Researcher: The binder covers a surface of the transcriptional regulator MraZ, from Chloroflexota, where a helical stretch near the C-terminus runs beside a few strands.

The target sequence is: MFVGEYAHSIDSKGRLTVPAKFRQDFEAGLVMTAGLDHCLWIFTREGWERFAGKLGSLPSGKADARTLTRFFFSQASDSVPDRQGRVLVPENLRQLASLDGDAIIVGVNDRLEVWEPKAWGAFKSEQQANLTTIAEELGDFGI

The starting design, a 69-residue minibinder, is: SRTAEETAELLAEIAGYPLSPRLRRIFAELRQIHTVWVASKDTTEEQLEFLLRVTKALRAMVKAEAAAQ

Here is the predicted structure of the unmutated complex.
């Protein structure tokens, strides 16, 4: 289970350091791809296989299922971190997530997410507004 | 924290019910908020308590819909 928030950066060669806490989990390799919220997703190989299995169980004749599969697989990069726990972030993924310096790595149970710091702050702020909207929708006014 | 753990327990309970499309969307949103806020170092106890309260409301709705089936 991955948890926590870790400040890191992309170096001049486009490499991101896996947080020391999780380096053993990624020693055998990782899969990096685009996330759904303008961030990157990083899986262990086992985590990727489970996620890919869920995608493969979607009806392949449905446009949504084909679109999701194409989105994740076409952008997936398979690699092994170096001895310092660094992994190359492909240029297309760096551009997609606006990563050119500072980054926030977030543990999200079965994956890591990589965010540009301002985007992460904005996403966290959106969760408060979303919760308020849901509360109103359910008739929970907290009065 | 205990508040975050209780919310996780409620979300797991809710996942065991048949969910209408509307309630399934709300469930997915609450699960995302919980995940983000548990991961964030900035999350306040007040935020976690609000999330717990809304999750309890969702559970009540899900149980009511299931009973009406």

Modeller: Every structure and effect here is computed, not measured. The binder meets that surface with its second and third helices and the loop between them. Each candidate is compared with the parent, the best design so far.

Researcher: What does I26N+Q32T+A57Y do to binding?

Modeller: Decline, and a large one is predicted. In the parent, binder Ile26 rests on target Glu137 and Leu138, binder Gln32 on target Phe123, and binder Ala57 on target Asp140. The candidate has no reliable placement, so lost hydrophobic contact or a crowding tyrosine are only possible causes.

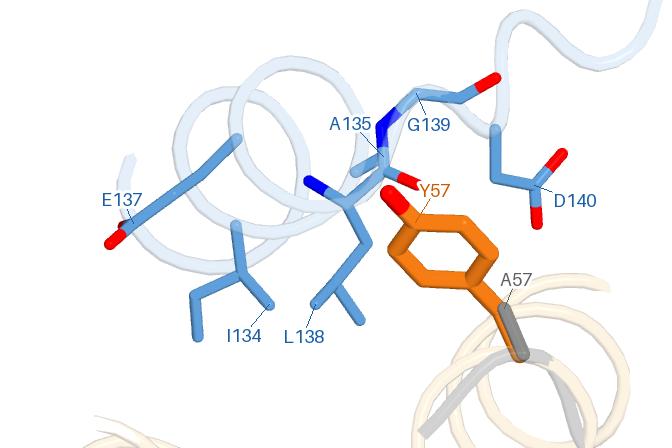
A57Y, laid onto the parent's pose near target Leu138 and Asp140, with the old side chain gray, the new one orange and target residues blue. Dashes in these pictures mark polar contacts in a single prediction; a bond that most other predictions lack is treated as absent in the text.

Researcher: Does E29Y+A39D+F50H give the target a stronger partner?

Modeller: No, a much weaker one is predicted, with no dependable pose. Binder Glu29 lies against target Ile134 in the parent, and binder Phe50 covers target Leu131, Thr132 and Ala135. Histidine may be too polar for that patch, while binder Asp39 could put a negative charge near target Glu5.

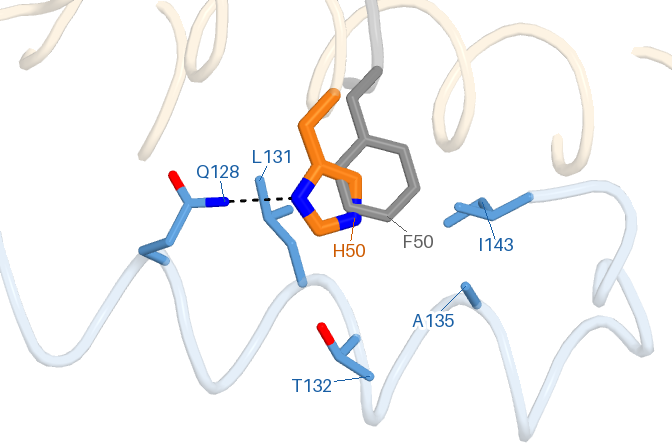
F50H beside target Leu131, Thr132 and Ala135.

Researcher: How does R25L+F50I+L58E rank against the parent?

Modeller: The parent is predicted to bind far more strongly, and the candidate's position is uncertain. Binder Arg25's salt bridge to target Glu137 is removed, as is binder Phe50's ring. Binder Leu58, at the edge of target Leu138, becomes charged, which may suit that nonpolar neighbour poorly.

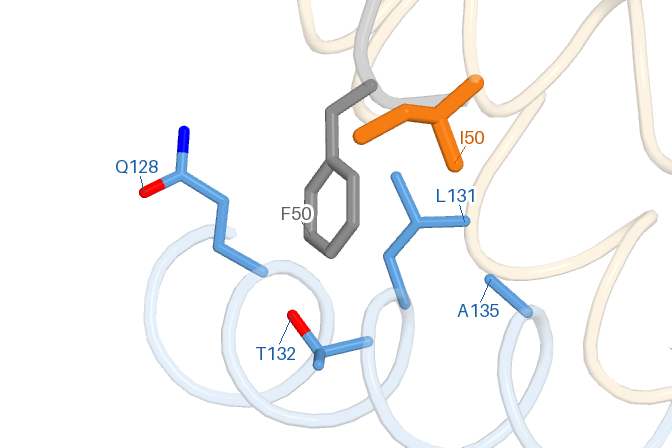
F50I beside target Leu131, Thr132 and Ala135.

Researcher: Sum up the effect of A39L+R53S.

Modeller: A predicted decline. Binder Ala39 only grazes target Gly4, Glu5, Val106 and Gly107, whereas leucine reaches target Val108. Serine gives up binder Arg53's faint contact with target Asp140 and Gly142. Either mutation could be responsible, and the starting design remains the parent.

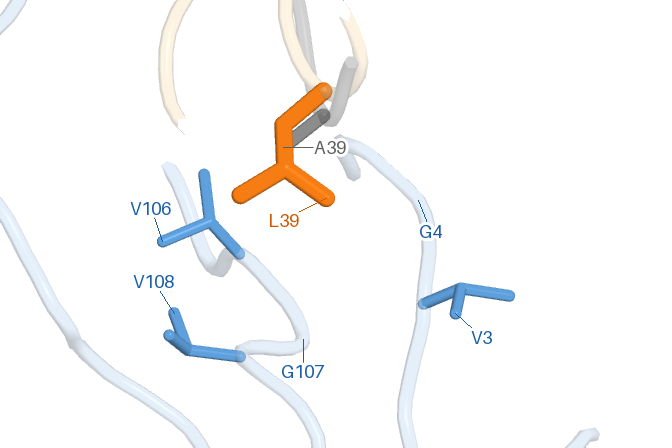
A39L near target Val106, Gly107 and Val108.

Researcher: Is I33V+W37F a stronger partner for MraZ?

Modeller: Yes, a much stronger one in the prediction, and it becomes the parent. Both smaller side chains stay on target Leu131, while binder residue 33 lets go of target Asn130 and binder residue 37 of target Gln127. Elsewhere, binder Gln32 meets target Gln127, binder Lys41 gains a backbone hydrogen bond to target Glu5, and binder Glu29 eases off target Ile134. Less bulk may let the helix settle better, though neither mutation is tested alone.

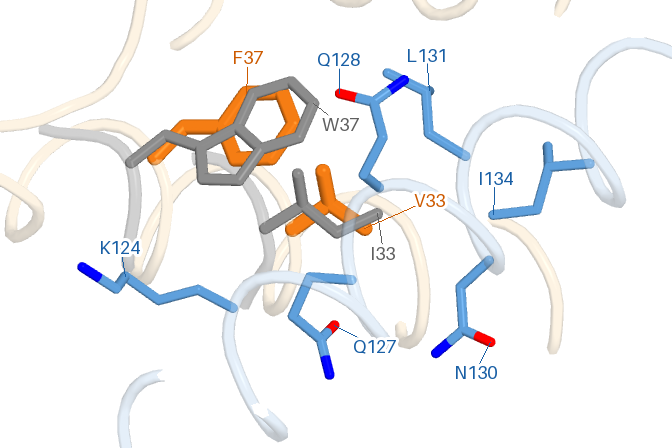
W37F and I33V beside target Gln127, Gln128 and Leu131.

Researcher: Which binds more strongly, V33I+A39F or this parent?

Modeller: The parent, as modelled. Binder Ile33 regains target Asn130, and binder Phe39 spreads over target Val3, Gly107, Val108 and Asn109. The added contacts do not explain the decline, although a large ring may be awkward so close to the target's strands.

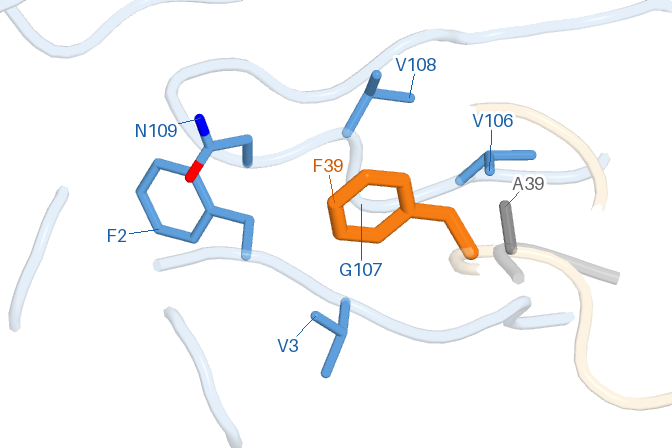
A39F near target Val3, Gly107, Val108 and Asn109.

Researcher: What is the binding consequence of E29K+T35E+T55A?

Modeller: Essentially none is predicted, so the parent stays. Binder Thr35 hardly reaches target Val108, whereas glutamate lies against it and forms a salt bridge with target Arg111. Repulsion from target Glu113, or the loss of binder Arg25's salt bridge, may offset that. Binder residue 29 still only skims target Ile134, and binder residue 55 has no lasting contact in either form.

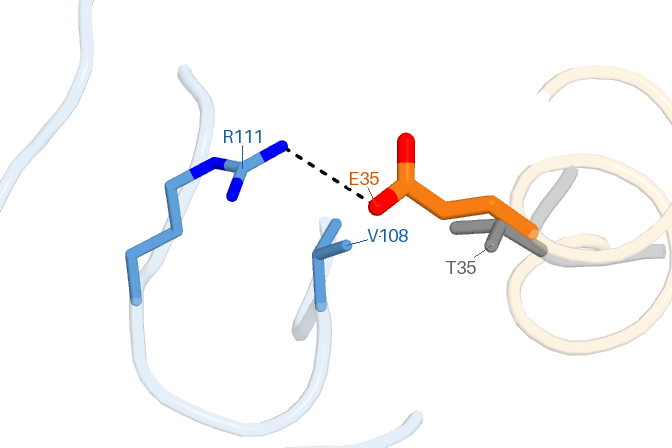
T35E beside target Val108 and Arg111.

Researcher: Does R22H+L30I make a stronger partner?

Modeller: No, an equivalent one by prediction, and it is not kept. Histidine gives up binder Arg22's salt bridge to target Glu137, and binder Ile26 leaves that glutamate too, suggesting this edge contributes little. At binder position 30, isoleucine covers target Ile134 as leucine does.

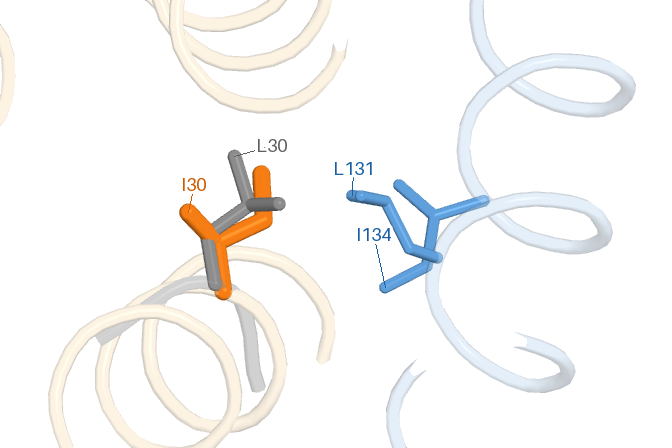
L30I beside target Leu131 and Ile134.

Researcher: Rank E29K+Q32R+V33I against the parent.

Modeller: The candidate is predicted to be stronger and becomes the parent. Where binder Gln32 leans on target Gln127, arginine lies along target Phe123 and forms salt bridges with target Asp37 and Glu113, despite target Arg111 nearby. Binder Lys29 settles on target Ile134 and binder Ile33 regains target Asn130, while binder Arg22 loses its salt bridge. E29K and V33I each appear in an earlier candidate that brings no gain, so the arginine is a plausible cause, but it is not isolated.

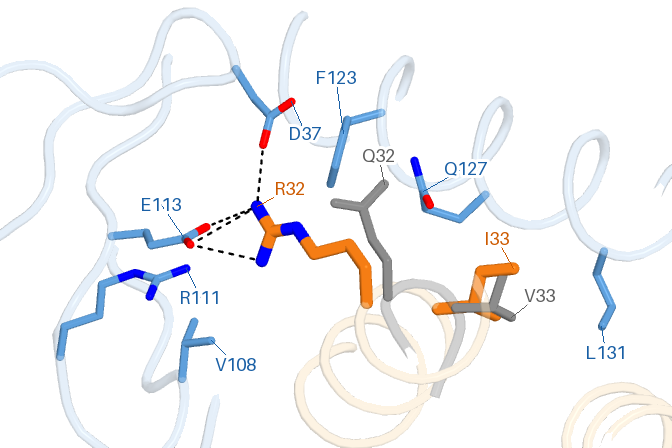
Q32R and V33I with target Asp37, Glu113, Phe123 and Leu131.

Researcher: Give me a verdict on T35E+F50L+M61R.

Modeller: Improvement, as predicted binding goes, and all three mutations carry forward. Binder Glu35 keeps threonine's contact with target Val108 and adds a salt bridge to target Arg111, though target Glu113 is close. Binder Leu50 holds target Leu131 but releases target Thr132 and Ala135, and binder Arg61 largely loses methionine's contact with target Leu138 and Phe141. Perhaps the glutamate fits better now that binder Arg32 pairs with the neighbouring acids, but the credit cannot be divided.

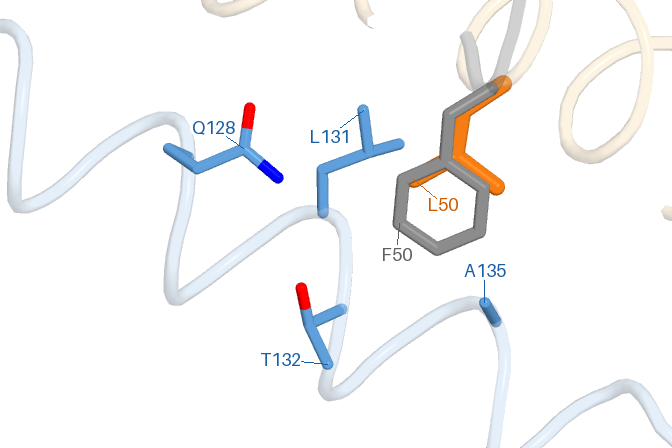
F50L beside target Leu131, Thr132 and Ala135.

Researcher: Would R22L+K29Q+Q47K be a stronger partner?

Modeller: No, a far weaker one is expected, with no trustworthy pose. In the parent, binder Gln47 hydrogen-bonds to target Gln128, binder Lys29 touches target Ile134, and binder Arg22 is marginal. Lysine cannot accept a hydrogen bond as glutamine can, which might matter at binder position 47.

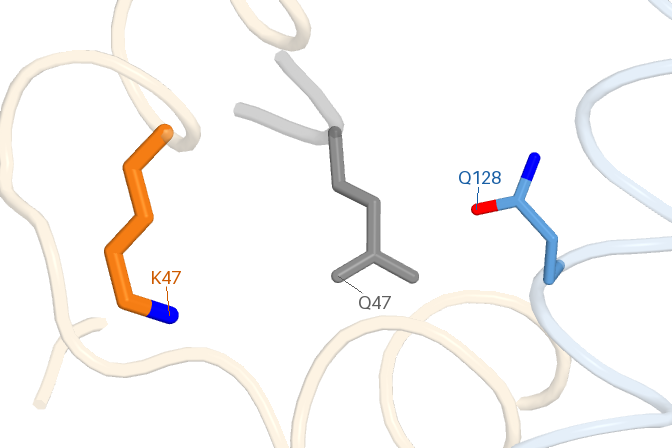
Q47K, laid onto the parent's pose, beside target Gln128.

Researcher: Which ranks higher, K41R+R61T or the parent?

Modeller: Neither; their predicted binding is about equal, and the parent stays. Binder Arg41 keeps lysine's contacts with target Glu5 and adds a hydrogen bond to that residue's backbone. Binder residue 61 trades a glancing touch on target Phe141 for one on target Leu138.

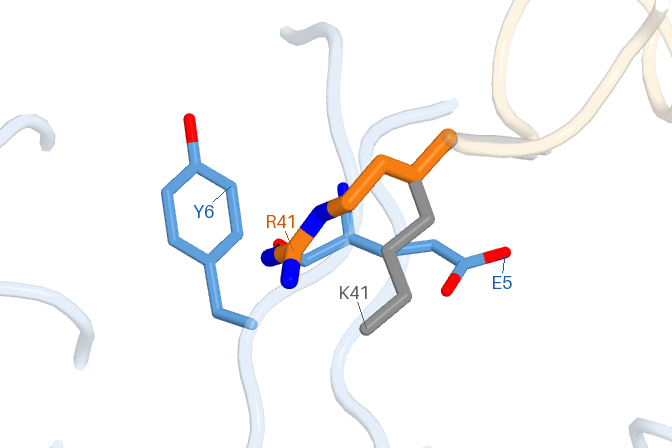
K41R beside target Glu5 and Tyr6.

Researcher: Briefly, what follows from I33A+E35D+L58M?

Modeller: A decline in computed binding. Alanine scarcely reaches target Gln127 and Leu131, which binder Ile33 covers. Binder Asp35 keeps the charge but loses the salt bridge to target Arg111, probably because it is shorter. Binder Met58 sits more fully on target Leu138 than leucine does, apparently without compensating.

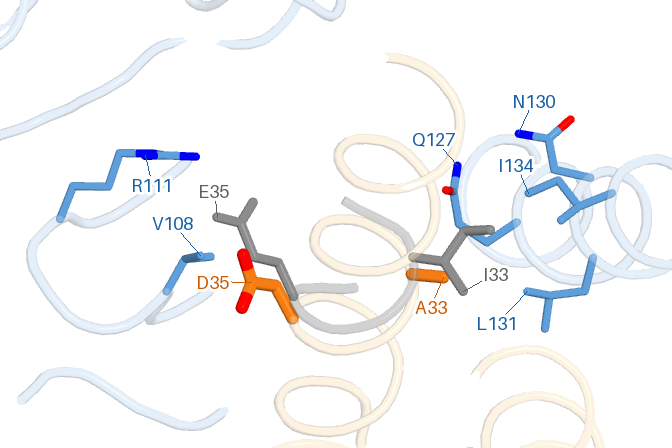
I33A and E35D with target Val108, Arg111, Gln127 and Leu131.

Researcher: Does MraZ get a stronger partner in R32N+E35Q+R61I?

Modeller: No, a much weaker one, as modelled. The salt bridges from binder positions 32 and 35 vanish, leaving a hydrogen bond to target Gln127 and contact with target Val108. Binder Val36 also loses target Trp120. Binder Ile61 gains hydrophobic contact with target Leu138 and Phe141, so the missing charge pairs seem the likelier cause.

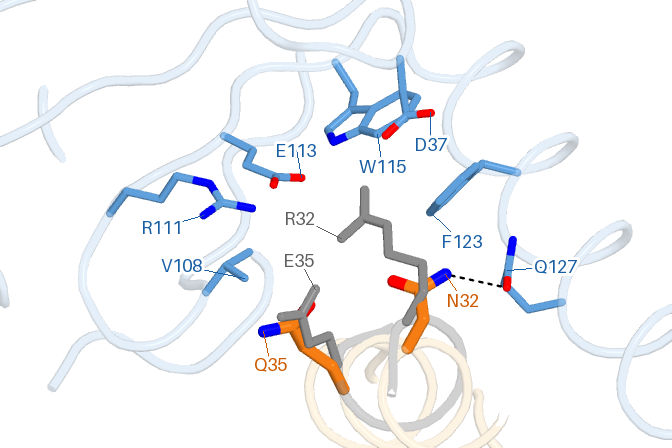
R32N and E35Q with target Asp37, Arg111, Glu113 and Gln127.

Researcher: Where does A39L+A57V stand against the parent?

Modeller: The parent is predicted to bind far more strongly. Binder Val57 touches target Leu138 just as alanine does. Binder Leu39 presses on target Val106 and Val108, but binder Val36 loses target Trp120 and binder Lys41 its backbone hydrogen bond to target Glu5. The leucine may wedge this end of the helix away.

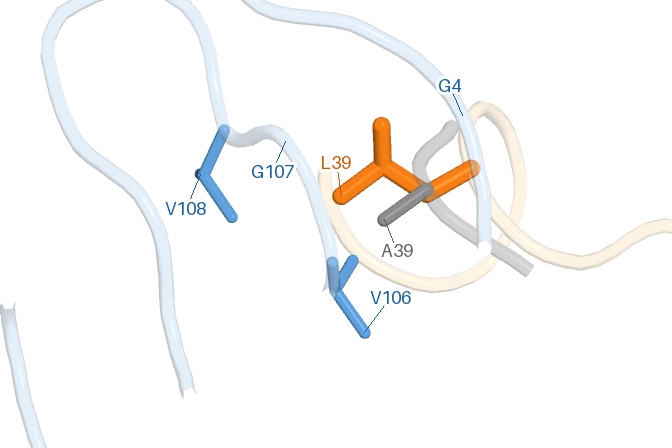
A39L near target Gly4, Val106 and Val108.

Researcher: And the effect of I33Q+D42F?

Modeller: Decline, predicted to be large, with no credible placement. Glutamine puts a polar group where binder Ile33 meets target Leu131, and phenylalanine removes binder Asp42's salt bridge to target Lys124. Either could account for it.

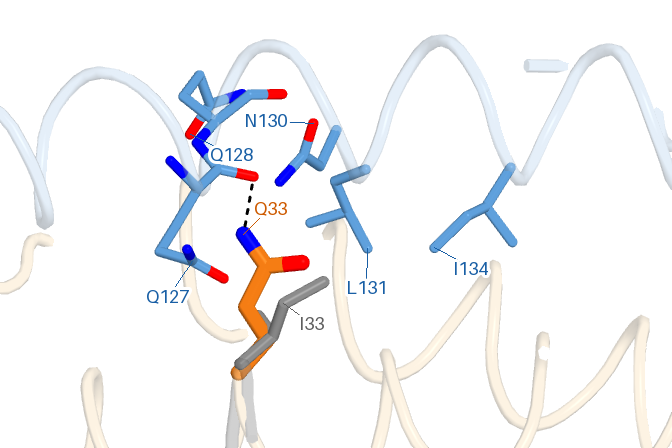
I33Q beside target Gln127, Asn130 and Leu131.

Researcher: Which design is best overall?

Modeller: The one carrying E29K+Q32R+T35E+W37F+F50L+M61R. It is predicted to bind far better than the start, with a confidently modelled interface.

Its sequence is: SRTAEETAELLAEIAGYPLSPRLRRIFAKLRRIHEVFVASKDTTEEQLELLLRVTKALRARVKAEAAAQ

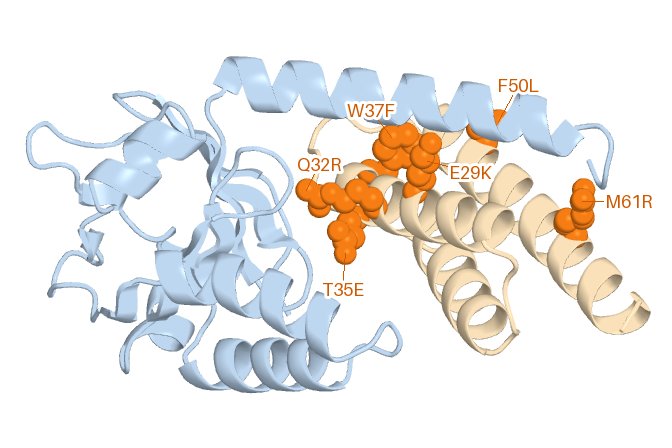
The whole final complex, with the target pale blue, the binder pale orange and side chains that differ from the start as orange spheres.

Researcher: What does this target want from a binder?

Modeller: The predictions favor a hydrophobic cluster around target Leu131, made of binder Ile33, Phe37, Leu50, Leu51 and Val54. Beside it, binder Val36 fits against target Trp120 and Phe123, binder Lys29 and Leu30 cover target Ile134, and binder Ala57 meets target Leu138.

They also favor long, complementary charged side chains: binder Arg32 for target Asp37 and Glu113, and binder Glu35 for target Arg111. The best design keeps polar links from binder Ser40 and Asp42 to target Lys124, binder Lys41 to target Glu5, and binder Gln47 to target Gln128. Salt bridges to target Glu137 look dispensable.

On the binder, the predictions argue against bulky or acidic replacements for Ala39, a tiny or polar residue at 33, neutralizing 32 and 35, and giving up Asp42 or Gln47. Each of these preferences is inferred from mutations made in combination.